Q: The target is a Tobe domain protein from Bacteroidota: MNKVEGKIKTIQVQAKLSLLTVEVDTILIEVVVIDTPETSTYLKVGCPIQLMFKEIEVIIGKGNERSNSLENKINGTLKSIQHGDLFSKIIVATAIGELTSIISFHMAIELELKPEDKIMAMIKSTDIMLSA

The starting nanobody, numbered sequentially like the target, is: QVKLQESGGGLVQPGESLTLSCAVSVRLSDLKLLGWYRQAPGKQREMVASIYRDGYTYYLDSVKGRFTVSRDNTKNTVKLQMNSLKPEDTAIYYCNAYEIRDGTLSKYWGQGTQVTVSS

The two are predicted to dock like this:
Amino acid sequence: MNKVEGKIKTIQVQAKLSLLTVEVDTILIEVVVIDTPETSTYLKVGCPIQLMFKEIEVIIGKGNERSNSLENKINGTLKSIQHGDLFSKIIVATAIGELTSIISFHMAIELELKPEDKIMAMIKSTDIMLSA
Amino acid sequence: QVKLQESGGGLVQPGESLTLSCAVSVRLSDLKLLGWYRQAPGKQREMVASIYRDGYTYYLDSVKGRFTVSRDNTKNTVKLQMNSLKPEDTAIYYCNAYEIRDGTLSKYWGQGTQVTVSS
Repeated sequence: MNKVEGKIKTIQVQAKLSLLTVEVDTILIEVVVIDTPETSTYLKVGCPIQLMFKEIEVIIGKGNERSNSLENKINGTLKSIQHGDLFSKIIVATAIGELTSIISFHMAIELELKPEDKIMAMIKSTDIMLSA
Repeated sequence: QVKLQESGGGLVQPGESLTLSCAVSVRLSDLKLLGWYRQAPGKQREMVASIYRDGYTYYLDSVKGRFTVSRDNTKNTVKLQMNSLKPEDTAIYYCNAYEIRDGTLSKYWGQGTQVTVSS
């Protein structure tokens, strides 16, 4: 489980959904929650919060490819990779800390992922959980 | 079909060295990744050392600095130099190769060679 600390910067509400931007160090992370300021008191601008997302939900792109619908794109450097039979565990050094990604072994080999590669860690805004 | 044939296994004392060799039935440049796995009794098979098409090498942490994987593209062979062997290195060692064609991964295995380091 990846965990990072941030602060709510903006909140936009549509129906029962809220679209947040959360400031984490120098970058903004977009989060969609099924909650509103009227139903949850933690949904306030300036509120400190923890962002949580699964290692299997961190998508890896090689280079600087941005033509996809993944809202959160974080540049990083591949720090280490551990190969298993079915999966490869990747640690990425980023501006918001070390992130862990778990991808298929097949894709790790096809992408030729190696330490020191410049990569992009991508996380869908609906895959991020909040803890206040 | 890719055929892999290991040789060079045996019984050694702690601190000794062995060289494993693997004959490969195709050009090594046709393979995405090739190298060595091992399986100790009662344990899962693990990747020990591998070499990518471009020459980059991967090593299991517990063998770094002791083991060296290399290849000879003209002889179609892959070697594993194992130095400073320990009883924990006792396992069946398998030559292994991966081929990717049209986005499909194919895995190939040798029959294995026993390496035993006496305790």

A: All structures and binding outcomes here are computed predictions, not measurements.

Q: The first step is Leu33Thr in CDR1 with Ile100His in CDR3. Better binder, worse binder, or equivalent?

A: A worse binder, by prediction. Originally, the binder's Leu33 rests against target Ile109, and its Ile100 against target Glu110. The variant has no reliable placement, so its contacts are unknown, but polar threonine may suit the greasy Ile109 less well.

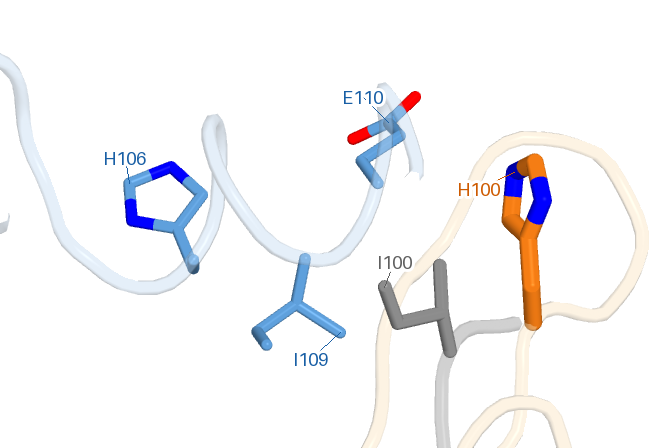
Ile100His near target His106, Ile109 and Glu110, with the old side chain gray, the new one orange and target residues blue. Dashes in these pictures mark polar contacts in a single prediction; a bond that most other predictions lack is treated as absent in the text.

Q: Is binding gained or reduced with Asp54Phe and Tyr56Asn in CDR2?

A: Predicted binding is reduced. Binder Asp54 forms a salt bridge with target Lys114, though it sits near the like-charged Glu112, and binder Tyr56 lies against target Lys114 and Pro115. The new contacts are uncertain, but phenylalanine cannot pair charges and asparagine offers less packing surface.

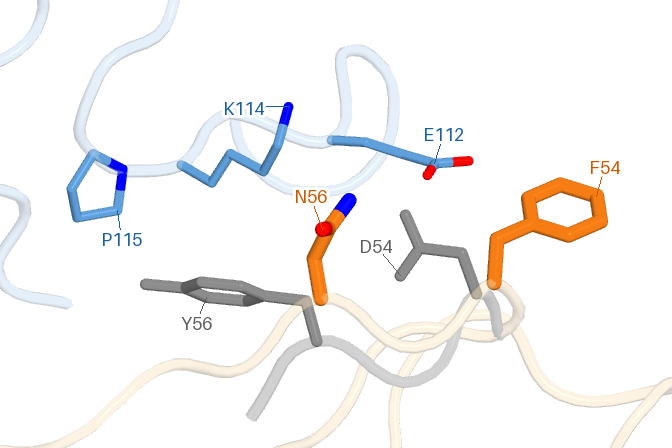
Tyr56Asn and Asp54Phe near target Glu112, Lys114 and Pro115.

Q: Were the binder to carry Tyr56Gln and, in CDR3, Leu105Thr, how would it fare?

A: Likely worse than the working design. Binder Leu105 nestles against target Phe105 and His106. The variant cannot be placed with confidence, but both mutations exchange good packing groups for smaller, more polar ones, and either could be responsible.

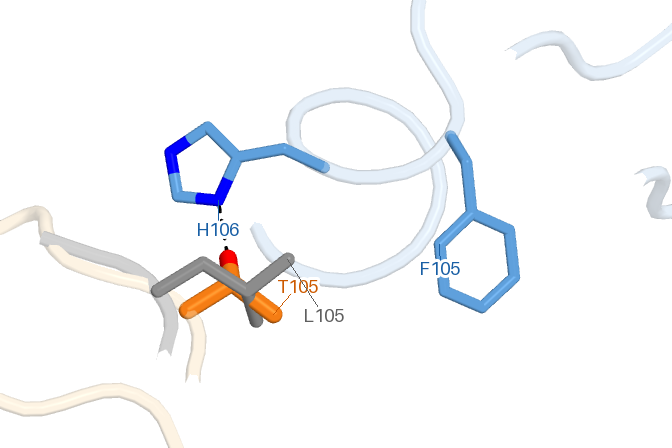
Leu105Thr near target Phe105 and His106.

Q: Following Leu33Tyr and Gly103Tyr, how does the binder compare?

A: It is predicted to bind worse. Binder Gly103, in CDR3, hydrogen-bonds through its backbone to target His106. A bulky ring might disturb that loop, or crowd target Ile109 from position 33, though no dependable structure shows either.

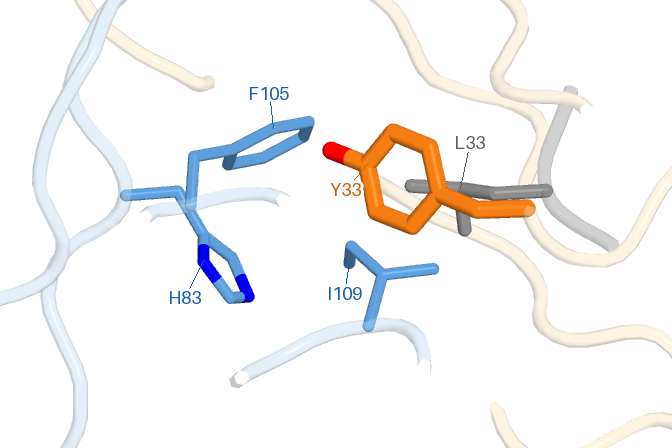
Leu33Tyr near target His83, Phe105 and Ile109.

Q: Is the variant with Leu33Ser and Tyr52Asn a poorer binder?

A: Yes, it is expected to be poorer. Binder Tyr52, in CDR2, leans on target Glu112 and Lys114. Shrinking it along with Leu33 plausibly strips away packing around the target helix, but the new arrangement is unresolved.

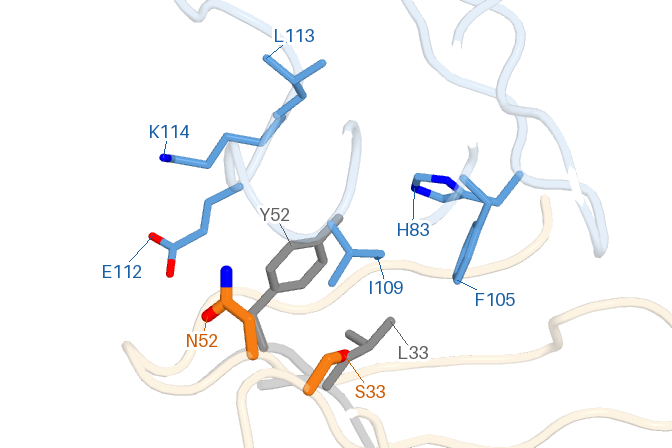
Tyr52Asn and Leu33Ser near target His83, Phe105, Ile109, Glu112 and Lys114.

Q: Is Tyr52Leu with Gly103Leu an upgrade?

A: No, a predicted downgrade, so the starting sequence remains the working design. No trustworthy complex emerges. The cost could lie in losing the ring beside target Glu112 and Lys114, or glycine's flexibility beside target His106.

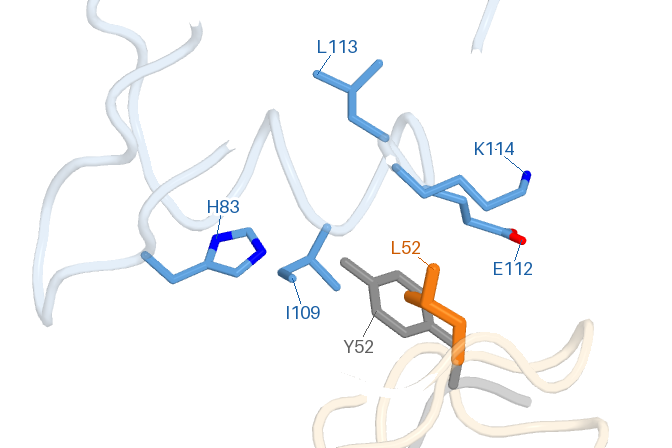
Tyr52Leu near target His83, Ile109, Glu112, Leu113 and Lys114.

Q: Evaluate Leu33Val with Lys107Arg: better, worse, or equivalent?

A: Better in the prediction, and both mutations are carried forward. Binder Lys107, in CDR3, only grazes target Asp85. Arginine, with its broad charged tip, lies against that residue, forms a salt bridge and hydrogen-bonds to its backbone. Binder Val33 keeps the contact with target Ile109.

Elsewhere, the binder's framework residues Tyr37 and Met47 gain hydrogen bonds to the target backbone at Gly84 and His83, respectively. Binder Tyr52 shifts from target Glu112 and Lys114 to Ile109, and binder Lys32 leaves target Glu110. Arginine looks the likelier contributor, but it is not tested alone.

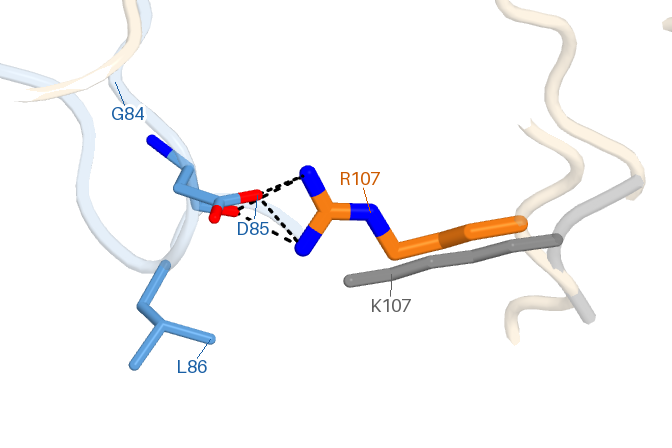
Lys107Arg near target Gly84, Asp85 and Leu86.

Q: Is binding gained or reduced with Tyr52Arg and Tyr56Phe?

A: Reduced, as modelled. These binder tyrosines touch target Ile109 and Lys114, respectively. One mutation brings charge toward a hydrophobic side chain and the other removes a hydroxyl, but without a credible placement the cause stays open.

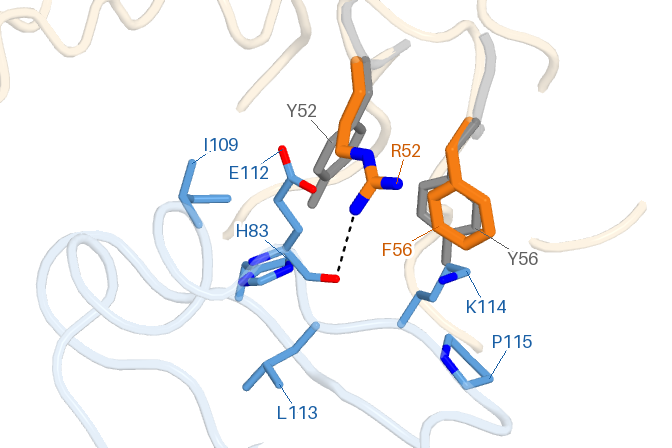
Tyr52Arg and Tyr56Phe near target Ile109, Glu112, Lys114 and Pro115.

Q: Were the binder to carry Lys32Tyr and Tyr56Ile, how would it fare?

A: Likely far worse than the working design. Binder Lys32, in CDR1, lies along target Ile109 and pairs with target Glu112. The variant's geometry is uncertain, but tyrosine cannot supply that salt bridge, and isoleucine offers target Lys114 no flat ring.

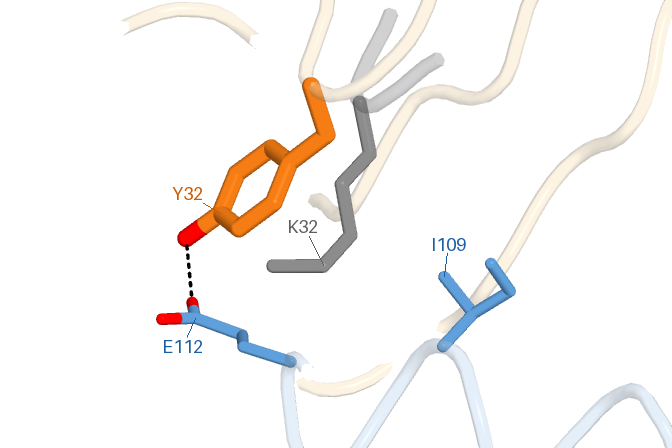
Lys32Tyr near target Ile109 and Glu112.

Q: Following Gly103Arg and Arg107Lys, how does the binder compare?

A: It is predicted to bind far worse, with no convincing fit to the target. Returning to lysine probably weakens the hold on target Asp85, while replacing glycine may upset the binder's backbone hydrogen bond to target His106.

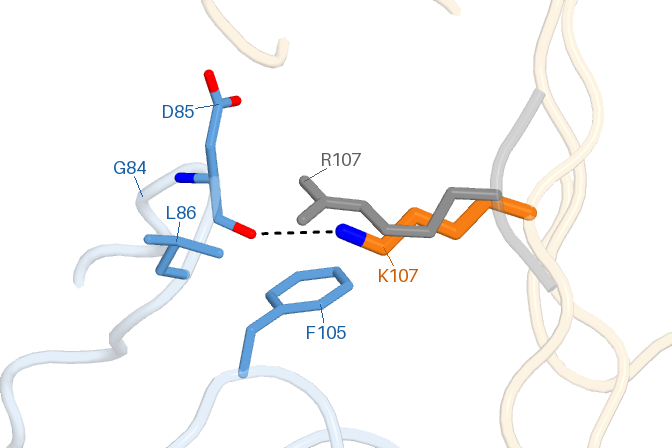
Arg107Lys near target Gly84, Asp85, Leu86 and Phe105.

Q: Is the variant with Asp54Lys and Leu105Phe a poorer binder?

A: No, it is predicted to be better, and it becomes the working design. Binder position 54 gives up its salt bridge with target Lys114 for one with Glu112, turning a likely repulsion into attraction. The binder's new Phe105 stays against target His106 but loses leucine's contact with target Phe105.

Binder Tyr98 now meets target His106, and binder Tyr58 moves its hydrogen bond along the target backbone from His83 to Ile81. Binder Arg107 reaches target Phe105 while losing its salt bridge, and binder Leu60 leaves target Gln82. The charge reversal is an appealing explanation, although either mutation could contribute.

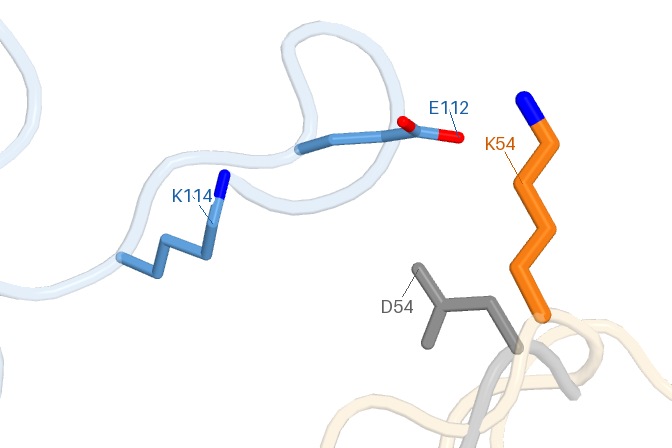
Asp54Lys near target Glu112 and Lys114.

Q: Is Tyr56Val with Phe105Trp an upgrade for the binder?

A: No, a computed downgrade. Valine still touches target Lys114 and tryptophan still touches target His106, so the contacts do not explain the loss.

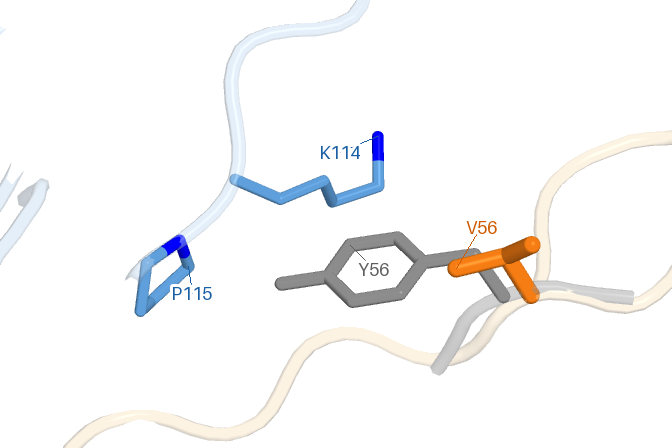
Tyr56Val near target Lys114 and Pro115.

Q: Evaluate Tyr56Phe with Tyr58Phe in CDR2: better, worse, or equivalent?

A: Far worse, by prediction. Binder Tyr58 sits against target Ile81 and His83 and hydrogen-bonds to the Ile81 backbone, while binder Tyr56 covers target Lys114. Only hydroxyls are removed, yet the complex becomes uncertain, suggesting that at least one of them matters.

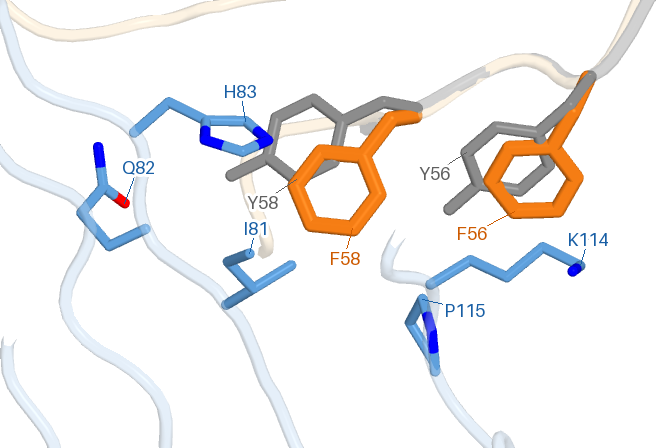
Tyr58Phe and Tyr56Phe near target Ile81, Gln82, His83, Lys114 and Pro115.

Q: Is binding gained or reduced with Val33Leu and Ile100Ser?

A: Gained, as modelled, and both enter the working design. Binder Ile100 has no stable target contact at this point, whereas serine hydrogen-bonds to target Glu110. The restored Leu33 meets target Ile109 as valine does, and binder Lys32 regains target Glu110. A small hydrogen-bond donor plausibly suits that acid better than a hydrocarbon, though its effect is not isolated.

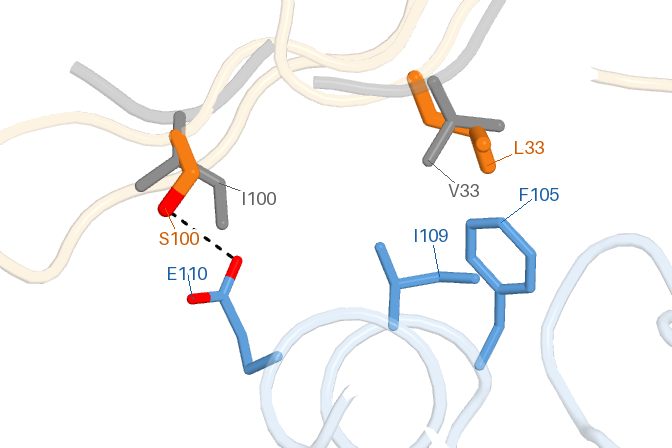
Val33Leu and Ile100Ser near target Phe105, Ile109 and Glu110.

Q: Were the binder to carry Leu31Phe and Tyr52Arg, how would it fare?

A: Likely on par with the working design, which is retained. Binder position 31, in CDR1, makes no lasting contact either way. Arg52 keeps tyrosine's contact with target Glu112 and exchanges Ile109 for a hydrogen bond to the target's Leu113 backbone.

Binder Tyr58 gains a bond to the target's His83 backbone, and binder Leu60 touches target Gln82. However, binder Lys32 loses target Ile109 and its salt bridge, and binder Arg45 loses packing against target Asp85. The changes may cancel.

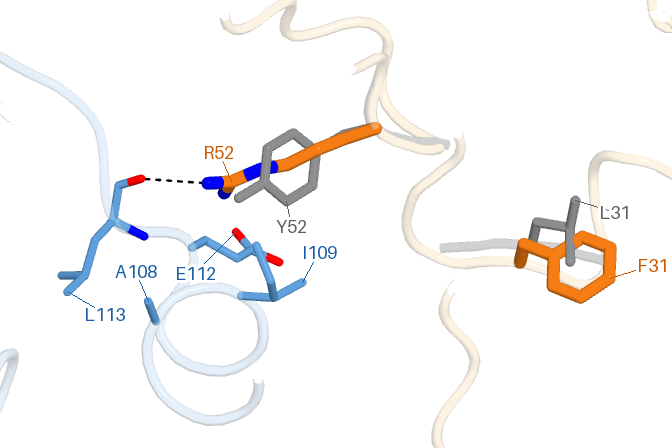
Tyr52Arg and Leu31Phe with target Ala108, Ile109, Glu112 and Leu113.

Q: Following Leu28Ile and Tyr52Arg, how does the binder compare?

A: It is predicted to bind comparably, and neither mutation is kept. Neither side chain at CDR1 position 28 engages the target consistently. Binder Arg52 hydrogen-bonds to the target backbone at Glu112 and Leu113, but binder Lys32 again loses target Ile109 and its salt bridge, and binder Tyr58 loses its bond to target Ile81. Arginine may be competing with Lys32 for the same patch.

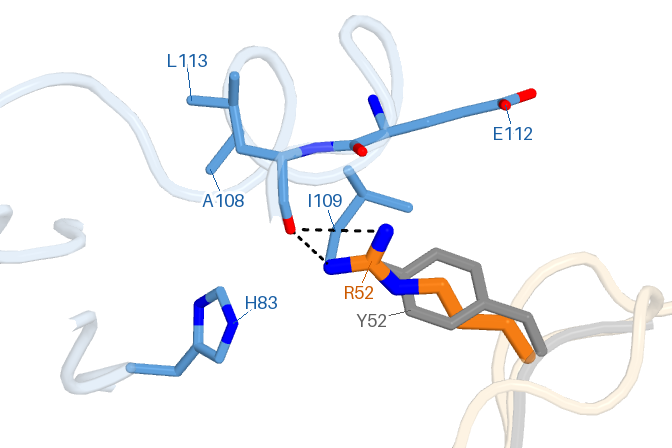
Tyr52Arg near target His83, Ala108, Ile109, Glu112 and Leu113.

Q: Is the variant with Glu99Trp and Asp102Ser a poorer binder?

A: No, it is predicted to be equivalent, and the working design stands. These CDR3 positions have no persistent target contact before or after, which probably explains their tolerance.

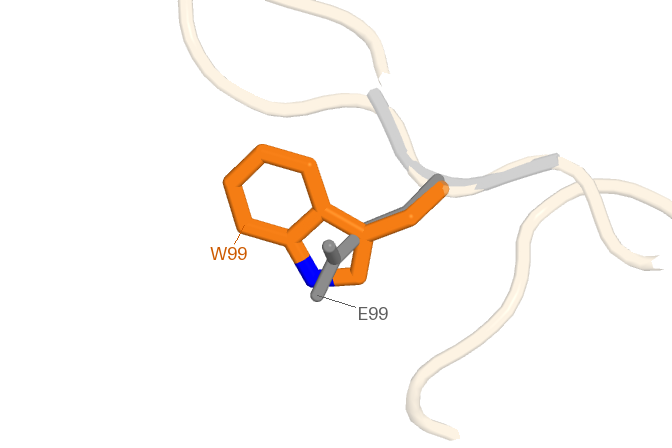
Glu99Trp, with no target residue close enough to be drawn.

Q: Is Tyr52Gly with Tyr56Ile an upgrade?

A: No, a predicted downgrade. Glycine loses the packing against target Ile109 and Glu112, and isoleucine scarcely reaches target Lys114. Binder Lys32 and Lys54 also lose their salt bridges to target Glu112, so the rings may help hold neighboring contacts in place.

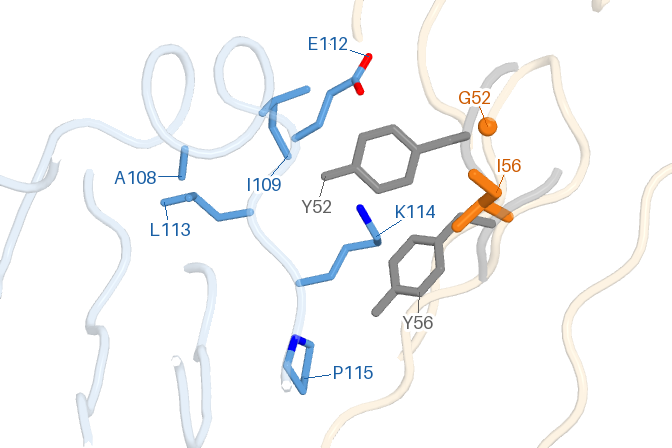
Tyr52Gly and Tyr56Ile near target Ile109, Glu112, Lys114 and Pro115.

Q: Which design is best overall?

A: The one reached with Val33Leu and Ile100Ser. It differs from the start by Asp54Lys, Ile100Ser, Leu105Phe and Lys107Arg, and is predicted to bind far better, with moderate confidence in the interface. Its sequence is: QVKLQESGGGLVQPGESLTLSCAVSVRLSDLKLLGWYRQAPGKQREMVASIYRKGYTYYLDSVKGRFTVSRDNTKNTVKLQMNSLKPEDTAIYYCNAYESRDGTFSRYWGQGTQVTVSS

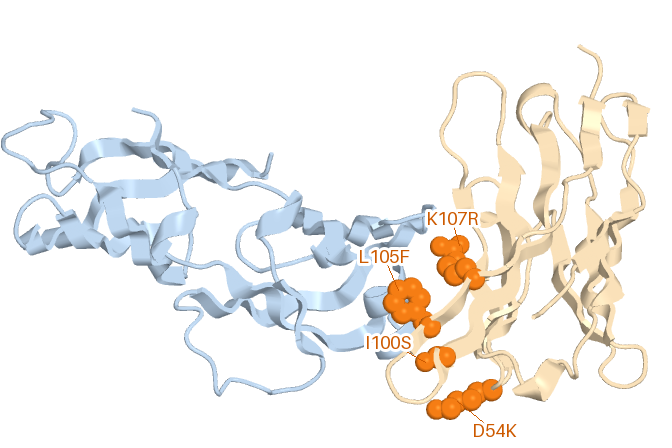
The final complex, with the target pale blue, the binder pale orange and side chains that differ from the start as orange spheres.

Q: What does this target want from a binder?

A: Around the target helix, the predictions favor nonpolar packing bordered by partners for its acids. That means leucine or valine at binder position 33 against target Ile109, and rings at binder positions 52, 98 and 105, which together cover target Phe105, His106 and Ile109. Binder Lys32 and Lys54 pair with target Glu112, while binder Tyr98 and Ser100 hydrogen-bond to target Glu110. Nearby, binder Tyr56 covers target Lys114.

Along the target's strand and adjoining loop, they favor hydrogen bonds from binder Tyr58, Met47 and Tyr37 to the backbone of target Ile81, His83 and Gly84, with binder Arg45 and Arg107 at target Asp85.

They disfavor variants that replace binder Tyr56, strip the hydroxyls from Tyr56 and Tyr58, remove the Lys32 charge, add bulk at Gly103, shrink Tyr52, or make position 33 polar or aromatic. Because the mutations all come in pairs, each single-position preference remains an inference.